The target is an archaeal HTH bat-type domain-containing protein.

Target sequence: MDYTFLVWDVVRMLGSMAGQPHIVMVLVRNSTCKVVELLASKKIEGIFRNVRVGETVSSHLIQLSGRLELSEVNRLGLEAYLIGRSFLWVDAPSCKACKILSRTPAIPRSIIYLKGVGVVFSFLTPGQIATKKIIAMLRDAGLDVEVLNKTVLDLKRMLTRRQTEVLLAAVEMNYFNEPRQVSLADIAERLGLAKSTISRHLRAAMKKLAIDQSLRPIG

Starting nanobody, numbered sequentially rather than by an antibody scheme: EVQLVESGGGVVQPGGSLRLSCAASGFTSSSYNTYWYRQAAGIERELIASIFWNGVKIYADSVKGRFTISRDNSENTMYLQMNSLRAEDTGLYYCVKQPYGRFIQILEVGFGHWGQGTLVTVSS

This is the structural model for those sequences.
């Protein structure tokens, strides 16, 4: 623990100084998800809206496709809560891969269960050194890990603070409404910037959003 | 709404080939994963091939080396090339599109709609 924690401190510092974050995609063939298996065995359908990965317990927020009675929830055998009429919260023991990832700086992006094949994990890391360490930790734990893809996250594709401010101002002022009743000059006046500056920032923001295909889902 | 239509099924002899198509009938985002499933009579649907938004392909062991999933440059039509077909490949074949986001997703729970599929019969 102390040596491992010290190593991660060094890896984090080197990643921030030397490179950009990596998006890593792995297939783990000998991993299962107890929540998915339980829901499938009970023929409960839903979409996982969020998962908090913990060292011992992971929490799951699931949007149900249909109705579920409280008595059915109580029979799941896990800590489960029906929220309103259409959401299920489930706490379950973390799988081995999730336990390991929770001890690293990895930020989960997606977990896709492929029945009969394995589990596809996608996560963000601070850099190549951290990526190698995380994969090694998974394999040292006896997991059958295949690296499917590794790409560098281009931070220049993220909106800058100014681009975000201009975009949000345009939205708040209904610039995008039909018919449009707000001009770029109006936005410029509100933000205390030149009209050409607003036009440039708005154009850059829209270009980045058009190129970026990984928009956050809205649940 | 995205609507998917499977086609290209038919009757073929063992060792033969078929090419299945999955056409999208509306606007689709390039940020999606596409899957091929098959279902034999009396058996649960099984995942046989996947192509992810970033082009990564994953196959079930039963079809690896024989089947190839692909997507055209427009990304509105997906294909499954099936070679060296066997009697056990007989079944109804479905394609599914799953929008990819940063949301954690589980495939086997939460599919709300299946198409009619396209029938593949490998007659001995």
């Amino acid at each position: 623990m102390d040596y491992t924690f010290l190593v991660w401190d060094v890896v984090r510092m080197l990643g921030s100084m030397a490179g950009q974050p990596h998006i890593v995609m792995v297939l783990v063939r000998n991993s299962t998800c107890k929540v998915v298996e339980l829901l499938a065995s009970k023929k409960i359908e839903g979409i996982f809206r969020n998962v908090r990965v913990g060292e011992t317990v992971s929490s799951h927020l699931i949007q149900l496709s249909g109705r579920l009675e409280l008595s059915e929830v109580n029979r799941l055998g896990l800590e489960a809560y029906l929220i309103g009429r259409s959401f299920l919260w489930v706490d379950a023991p973390s799988c081995k891969a999730c336990k390991i990832l929770s001890r690293t700086p990895a930020i989960p992006r997606s977990i896709i269960y492929l029945k009969g094949v394995g589990v596809v994990f996608s996560f963000l890391t601070p850099g190549q050194i951290a990526t190698k360490k995380i994969i090694a930790m998974l394999r040292d734990a006896g997991l059958d890990v295949e690296v499917l893809n590794k790409t560098v996250l281009d931070l220049k594709r993220m909106l800058t603070r100014r681009q975000t401010e201009v975009l949000l101002a345009a939205v708040e002022m209904n610039y995008f409404n039909e018919p449009r009743q707000v001009s770029l000059a109006d936005i410029a006046e509100r933000l205390g910037l030149a009209k050409s500056t607003i036009s440039r920032h708005l154009r850059a923001a829209m270009k980045k959003l058009a190129i970026d295909q990984s928009l956050r889902p809205i649940g | 709404e995205v609507q998917l239509v499977e086609s290209g099924g038919g009757v073929v002899q063992p060792g033969g080939s078929l090419r299945l198509s999955c056409a999208a009938s509306g606007f689709t985002s390039s940020s999606y994963n596409t899957y091929w499933y098959r279902q034999a009579a009396g058996i649960e649907r099984e995942l046989i091939a996947s192509i992810f938004w970033n082009g990564v392909k994953i196959y079930a062991d039963s079809v690896k080396g024989r089947f190839t999933i692909s997507r055209d440059n427009s990304e509105n039509t997906m294909y499954l090339q099936m070679n060296s077909l066997r009697a056990e490949d007989t079944g109804l074949y479905y394609c599914v599109k799953q929008p990819y986001g940063r949301f954690i997703q589980i495939l086997e729970v939460g599919f709300g709609h299946w198409g009619q599929g396209t029938l593949v019969t490998v007659s001995s």

All structures and outcomes are computed rather than measured, with each effect read from a comparison of predicted interfaces.

## Candidate 1: V109A

With V109A, binding to the target rises, per the model. In CDR3, the valine only grazes target V36, E45 and G46, and alanine keeps just a faint contact with E45. Meanwhile, binder Y100 gains a hydrogen bond to target S110, so the smaller side chain may let the loop settle better. This becomes the current lead.

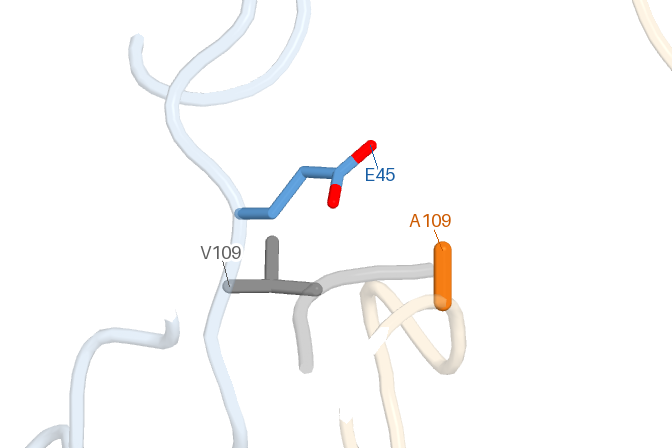
V109A near target E45, with the old binder laid onto the new pose (old side chain gray, new one orange, target residues blue). Throughout, dashed lines are the polar contacts of just the one model drawn; the text follows the consensus of the predictions, so the two can differ.

## Candidate 2: W53Q/F111L

Once W53Q/F111L is introduced, the predicted interaction is essentially unchanged. In CDR2, W53 rests on target R216 and P217, while glutamine only brushes L215. In CDR3, F111 lies against target G46 and I47, while leucine finds no steady partner. Both aromatic contacts seem dispensable, but nothing is gained and the current lead stays.

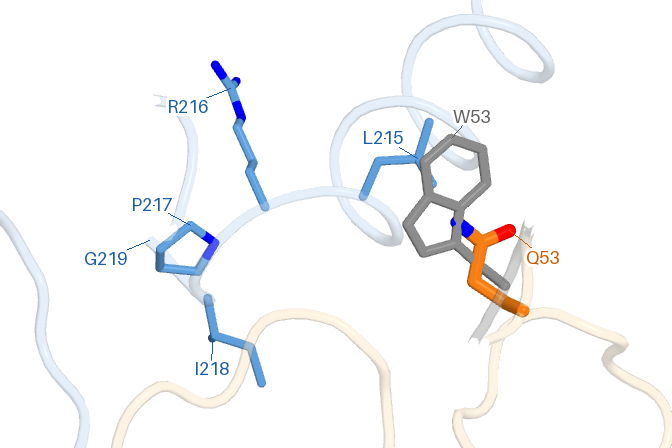
W53Q beside target L215, R216 and P217.

## Candidate 3: N54S/Q105Y

The N54S/Q105Y form is predicted to grip the target less tightly. CDR2 position 54 loses its marginal contact with target M25 and N149. In CDR3, Q105 skims target I47, F48 and the I111 to Y113 stretch, whereas tyrosine settles on I47. The hydrogen bond from binder Y100 to target S110 also disappears. The bulky ring may displace the loop, though neither edit is tested alone. Both are dropped.

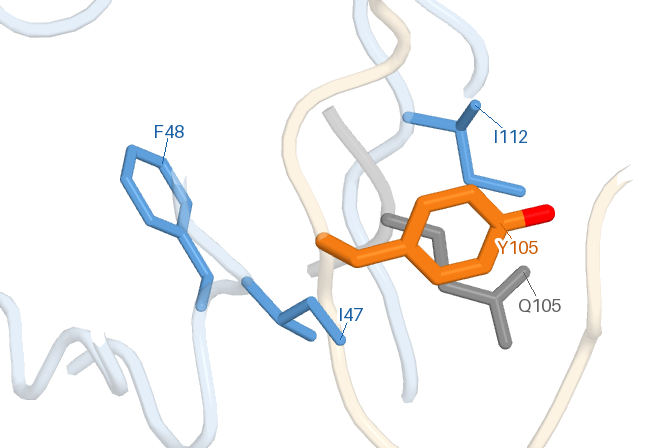
Q105Y with target I47, F48 and I112.

## Candidate 4: F52L/I58E/R102K

With F52L/I58E/R102K, modelled binding drops sharply. The variant cannot be placed reliably, so only the old contacts offer clues. In CDR2, F52 covers target M25, I112 and V120, and I58 sits on target L114 and L148. CDR3's R102 lies near target R109, and lysine keeps that like charge.

Putting glutamate against a pair of leucines is the likeliest problem, since burying an unpaired charge is costly, but this candidate cannot isolate it. The current lead stays.

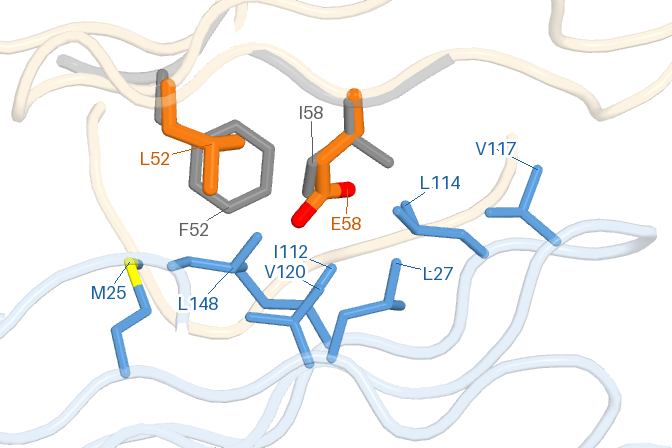
I58E and F52L laid onto the earlier pose, with target M25, I112, L114 and L148.

## Candidate 5: T34N/F52L/I104F

Once T34N/F52L/I104F is introduced, the predicted interaction strengthens. CDR1 position 34 has no lasting target contact either way. Binder L52 still reaches target M25 and I112 but gives up V120.

The larger rearrangement is in CDR3. I104 has a backbone hydrogen bond to target F48 and nestles among F48, V51, I111 and Y113. In a shifted pose, phenylalanine loses that bond and spreads across target F48, N50, V51, P108, R109 and S110. A broad ring plausibly suits this surface, although the gain belongs to the edits as a set. All three carry forward.

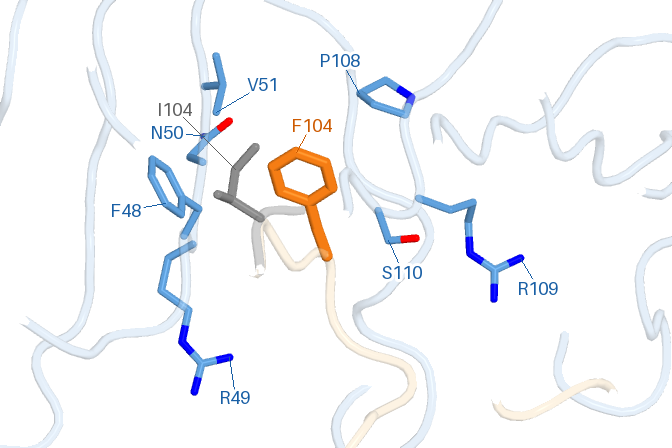
I104F with target F48, V51 and P108 to S110, the old binder laid onto the new pose.

## Candidate 6: F103G/E108D

The F103G/E108D form is expected to hold the target more tightly. Both edits are in CDR3. F103 only brushes target R49 and R109, so glycine sacrifices little. The shorter D108 keeps target V36 and lets go of A40.

Binder R102 also loses both its unfavorable closeness to target R109 and a salt bridge to target D212. Extra backbone freedom or reduced repulsion could explain the gain. The pair joins the current lead.

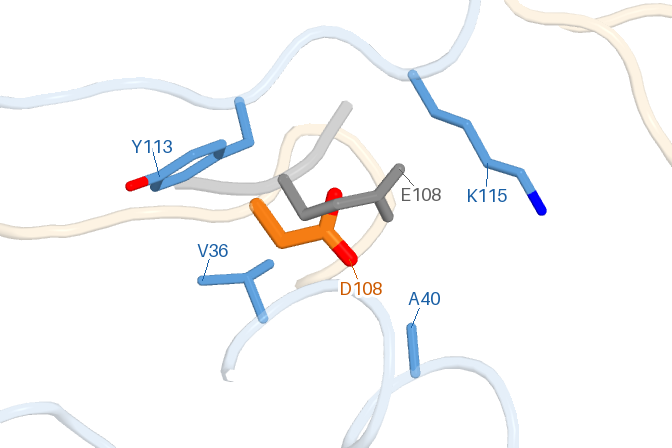
E108D with target V36, A40, Y113 and K115.

## Candidate 7: F104S/D108I

With F104S/D108I, binding holds about steady, per the model. Serine gives up the ring's packing against target V51 and P108 to I111, while I108 keeps target V36. Binder V56, Y100 and Q105 lose contacts too.

In exchange, binder L47 meets target V117, the binder Y59 backbone hydrogen-bonds to target R29, and binder K64 forms a salt bridge with target E146. These gains may offset the losses. Neither edit is kept.

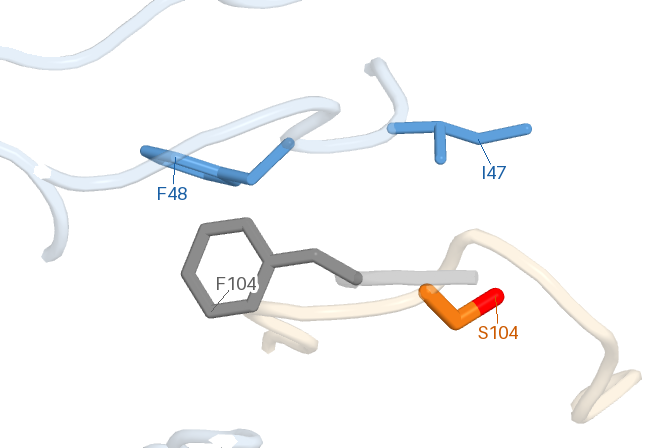
F104S near target I47 and F48, the old binder laid onto the new pose.

## Candidate 8: I106V

Once I106V is introduced, the modelled interaction stays much the same. In the current lead, this CDR3 isoleucine sits in a hydrophobic patch formed by target F48, V51, I111 and Y113. Valine keeps all but Y113, and binder F104 picks up target N50. The patch apparently tolerates a slightly smaller branched side chain. Isoleucine stays.

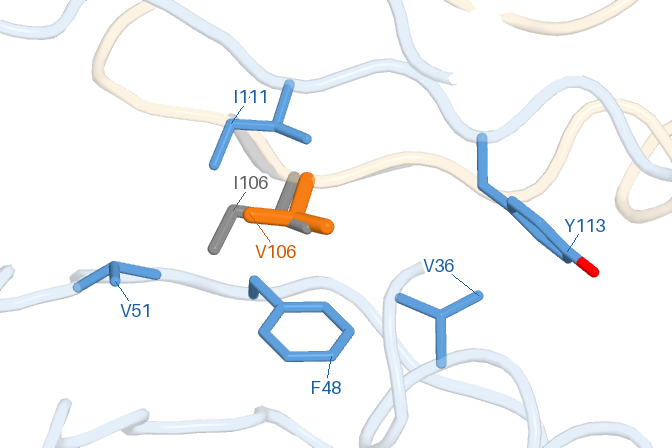
I106V among target F48, V51, I111 and Y113.

## Candidate 9: N54F/Y100R/L107E

The N54F/Y100R/L107E form is predicted to grip far less tightly, and no trustworthy pose emerges. N54 has little contact to lose, but the CDR3 residues have more. Y100 lies against target S110 and hydrogen-bonds to it. L107 pairs its backbone with target I111 and Y113 while its side chain covers I112.

Glutamate would put a charge on that hydrophobic strand, and arginine would remove the tyrosine's ring and hydroxyl. Either could be damaging, as could the added bulk at 54. None is kept.

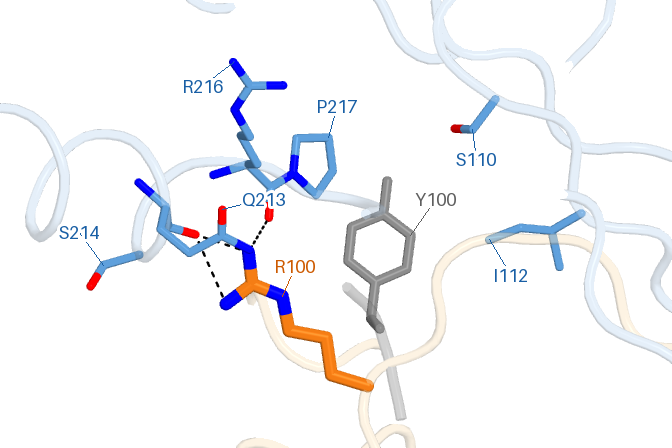
Y100R with target S110, I112, Q213 and R216.

## Candidate 10: G103L

With G103L, computed binding falls steeply. Leucine gains packing against target F48, but the pose shifts: binder Y100 loses its hold on target S110, and binder V56 leaves target M25. A new hydrogen bond from the binder Y59 backbone to target R29 does not make up for this.

This single edit suggests that the current loop benefits from glycine's small size or flexibility, which also fits the earlier gain when phenylalanine is removed. G103 stays.

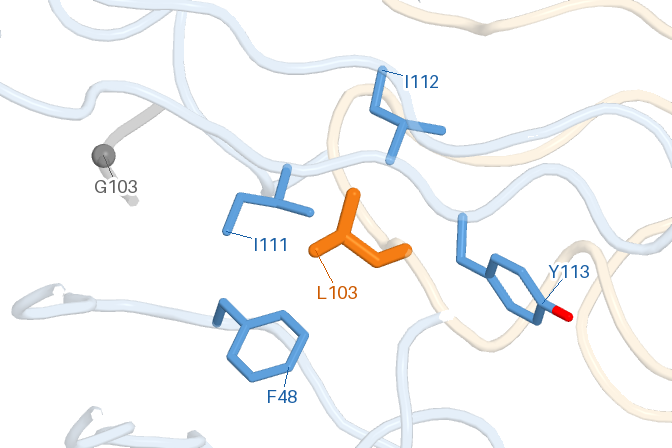
G103L with target F48 and I111 to Y113, the old binder laid onto the new pose.

## Candidate 11: S31H/L52Y

Once S31H/L52Y is introduced, the predicted interaction weakens greatly. In CDR1, histidine loses the serine's slight contact with target R216. Y52 still meets target M25 and I112, but the pose moves, separating binder Y100 from target S110 and binder D108 from target V36.

Phenylalanine and leucine both fit at 52 in earlier leads, so tyrosine's hydroxyl in a nonpolar site is a reasonable suspect, though histidine may contribute. Both edits are dropped.

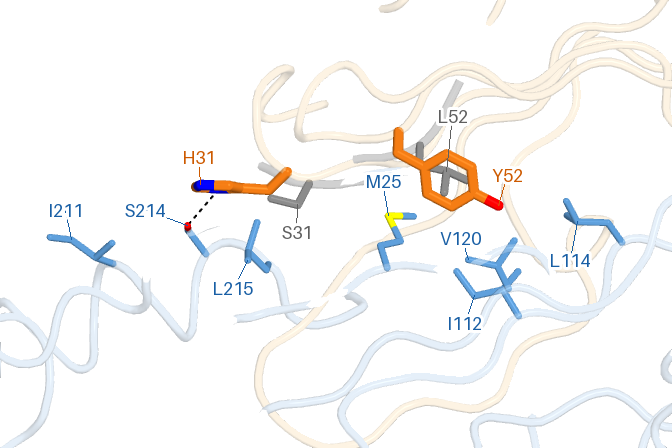
L52Y and S31H with target M25, I112, V120 and L215.

## Candidate 12: L107I/D108I/F111S

The L107I/D108I/F111S form grips about as tightly as the current lead in the prediction. I107 preserves the backbone bonds to target I111 and Y113 and the contact with I112. I108 adds target F48 to V36, while S111 loses the phenylalanine's contact with target E45. The strand pairing survives, and the other changes may be minor or cancel out. The current lead stays.

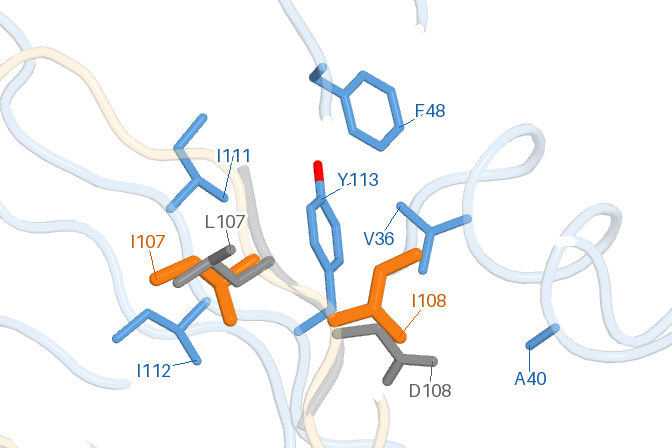
L107I and D108I with target V36, F48 and I111 to Y113.

## Candidate 13: G101I/F104Y/Q105K

With G101I/F104Y/Q105K, binding drops, per the model. CDR3 position 101 goes from skimming target P217 and I218 to leaning on I47. Y104 keeps the phenylalanine's partners and adds target N50 and F48, with a backbone bond to the latter. K105 keeps the backbone bond to target I111 but loses the one to R109.

The pose shifts, and binder L47, Y59 and K64 gain the contacts seen in candidate 7, while binder L52 and V56 both leave target M25. The lost strand pairing and CDR2 packing may outweigh the additions. None of the edits is kept.

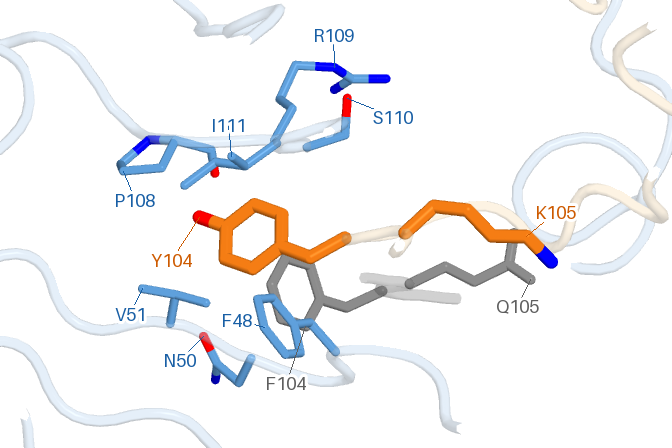
F104Y and Q105K with target F48, R109 and I111, the old binder laid onto the new pose.

## Candidate 14: Y59N

Once Y59N is introduced, the computed interaction persists almost unaltered. This CDR2 tyrosine only grazes target V117, and asparagine makes no steady contact. Binder L52 picks up target V120 without a clear benefit. The side chain at 59 looks peripheral, and tyrosine stays.

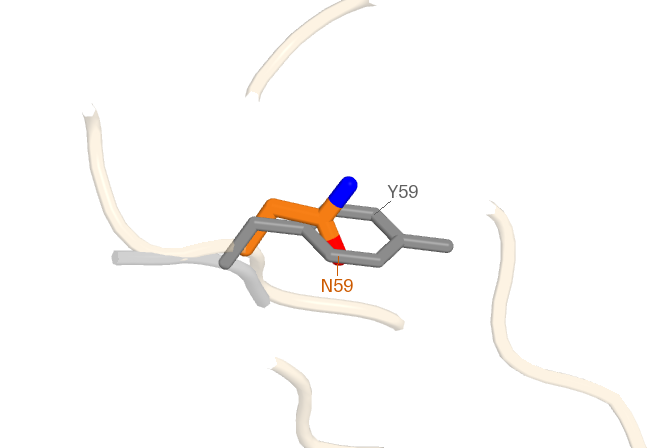
Y59N, with no target residue close enough to draw.

## What the predictions favor

The best design is candidate 6, carrying T34N/F52L/F103G/I104F/E108D/V109A. It is predicted to bind far better than the start, with moderate confidence in the modelled interface.

Final sequence: EVQLVESGGGVVQPGGSLRLSCAASGFTSSSYNNYWYRQAAGIERELIASILWNGVKIYADSVKGRFTISRDNSENTMYLQMNSLRAEDTGLYYCVKQPYGRGFQILDAGFGHWGQGTLVTVSS

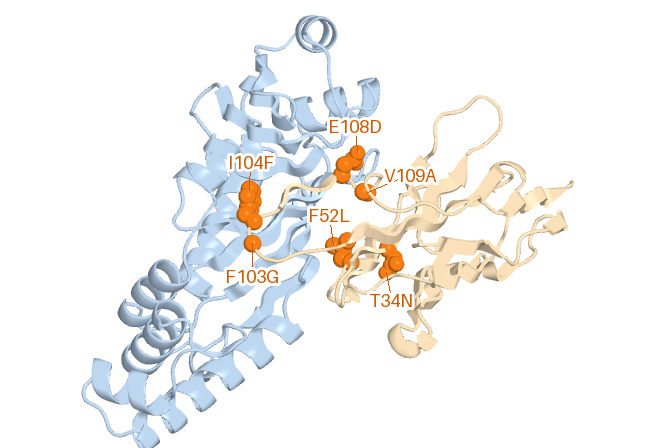
The final complex, with the target pale blue, the binder pale orange and side chains that differ from the start as orange spheres.

The predictions favor a CDR3 that runs along the target's R109 to Y113 strand, paired through the backbones of binder Q105, L107 and A109. Branched hydrophobic residues suit binder positions 106 and 107, with glycine at 103 and a small residue at 109. Binder Y100 holds target S110, a contact that several weaker variants lose. Binder F104 packs broadly but appears replaceable when other contacts compensate, and position 108 accepts aspartate or isoleucine.

In CDR2, the predictions favor nonpolar side chains at 52, 56 and 58 over target M25, I112, L114 and L148. The framework helps, with binder L47 on target L114 and a salt bridge from binder E44 to target K115.

The clearest thing to avoid is leucine-like bulk at binder 103. Charges at 58, 100 or 107 and tyrosine at 52 also look unfavorable, though that evidence comes only from combined edits. Extra local packing tends not to pay when it pulls the binder off target S110 or M25.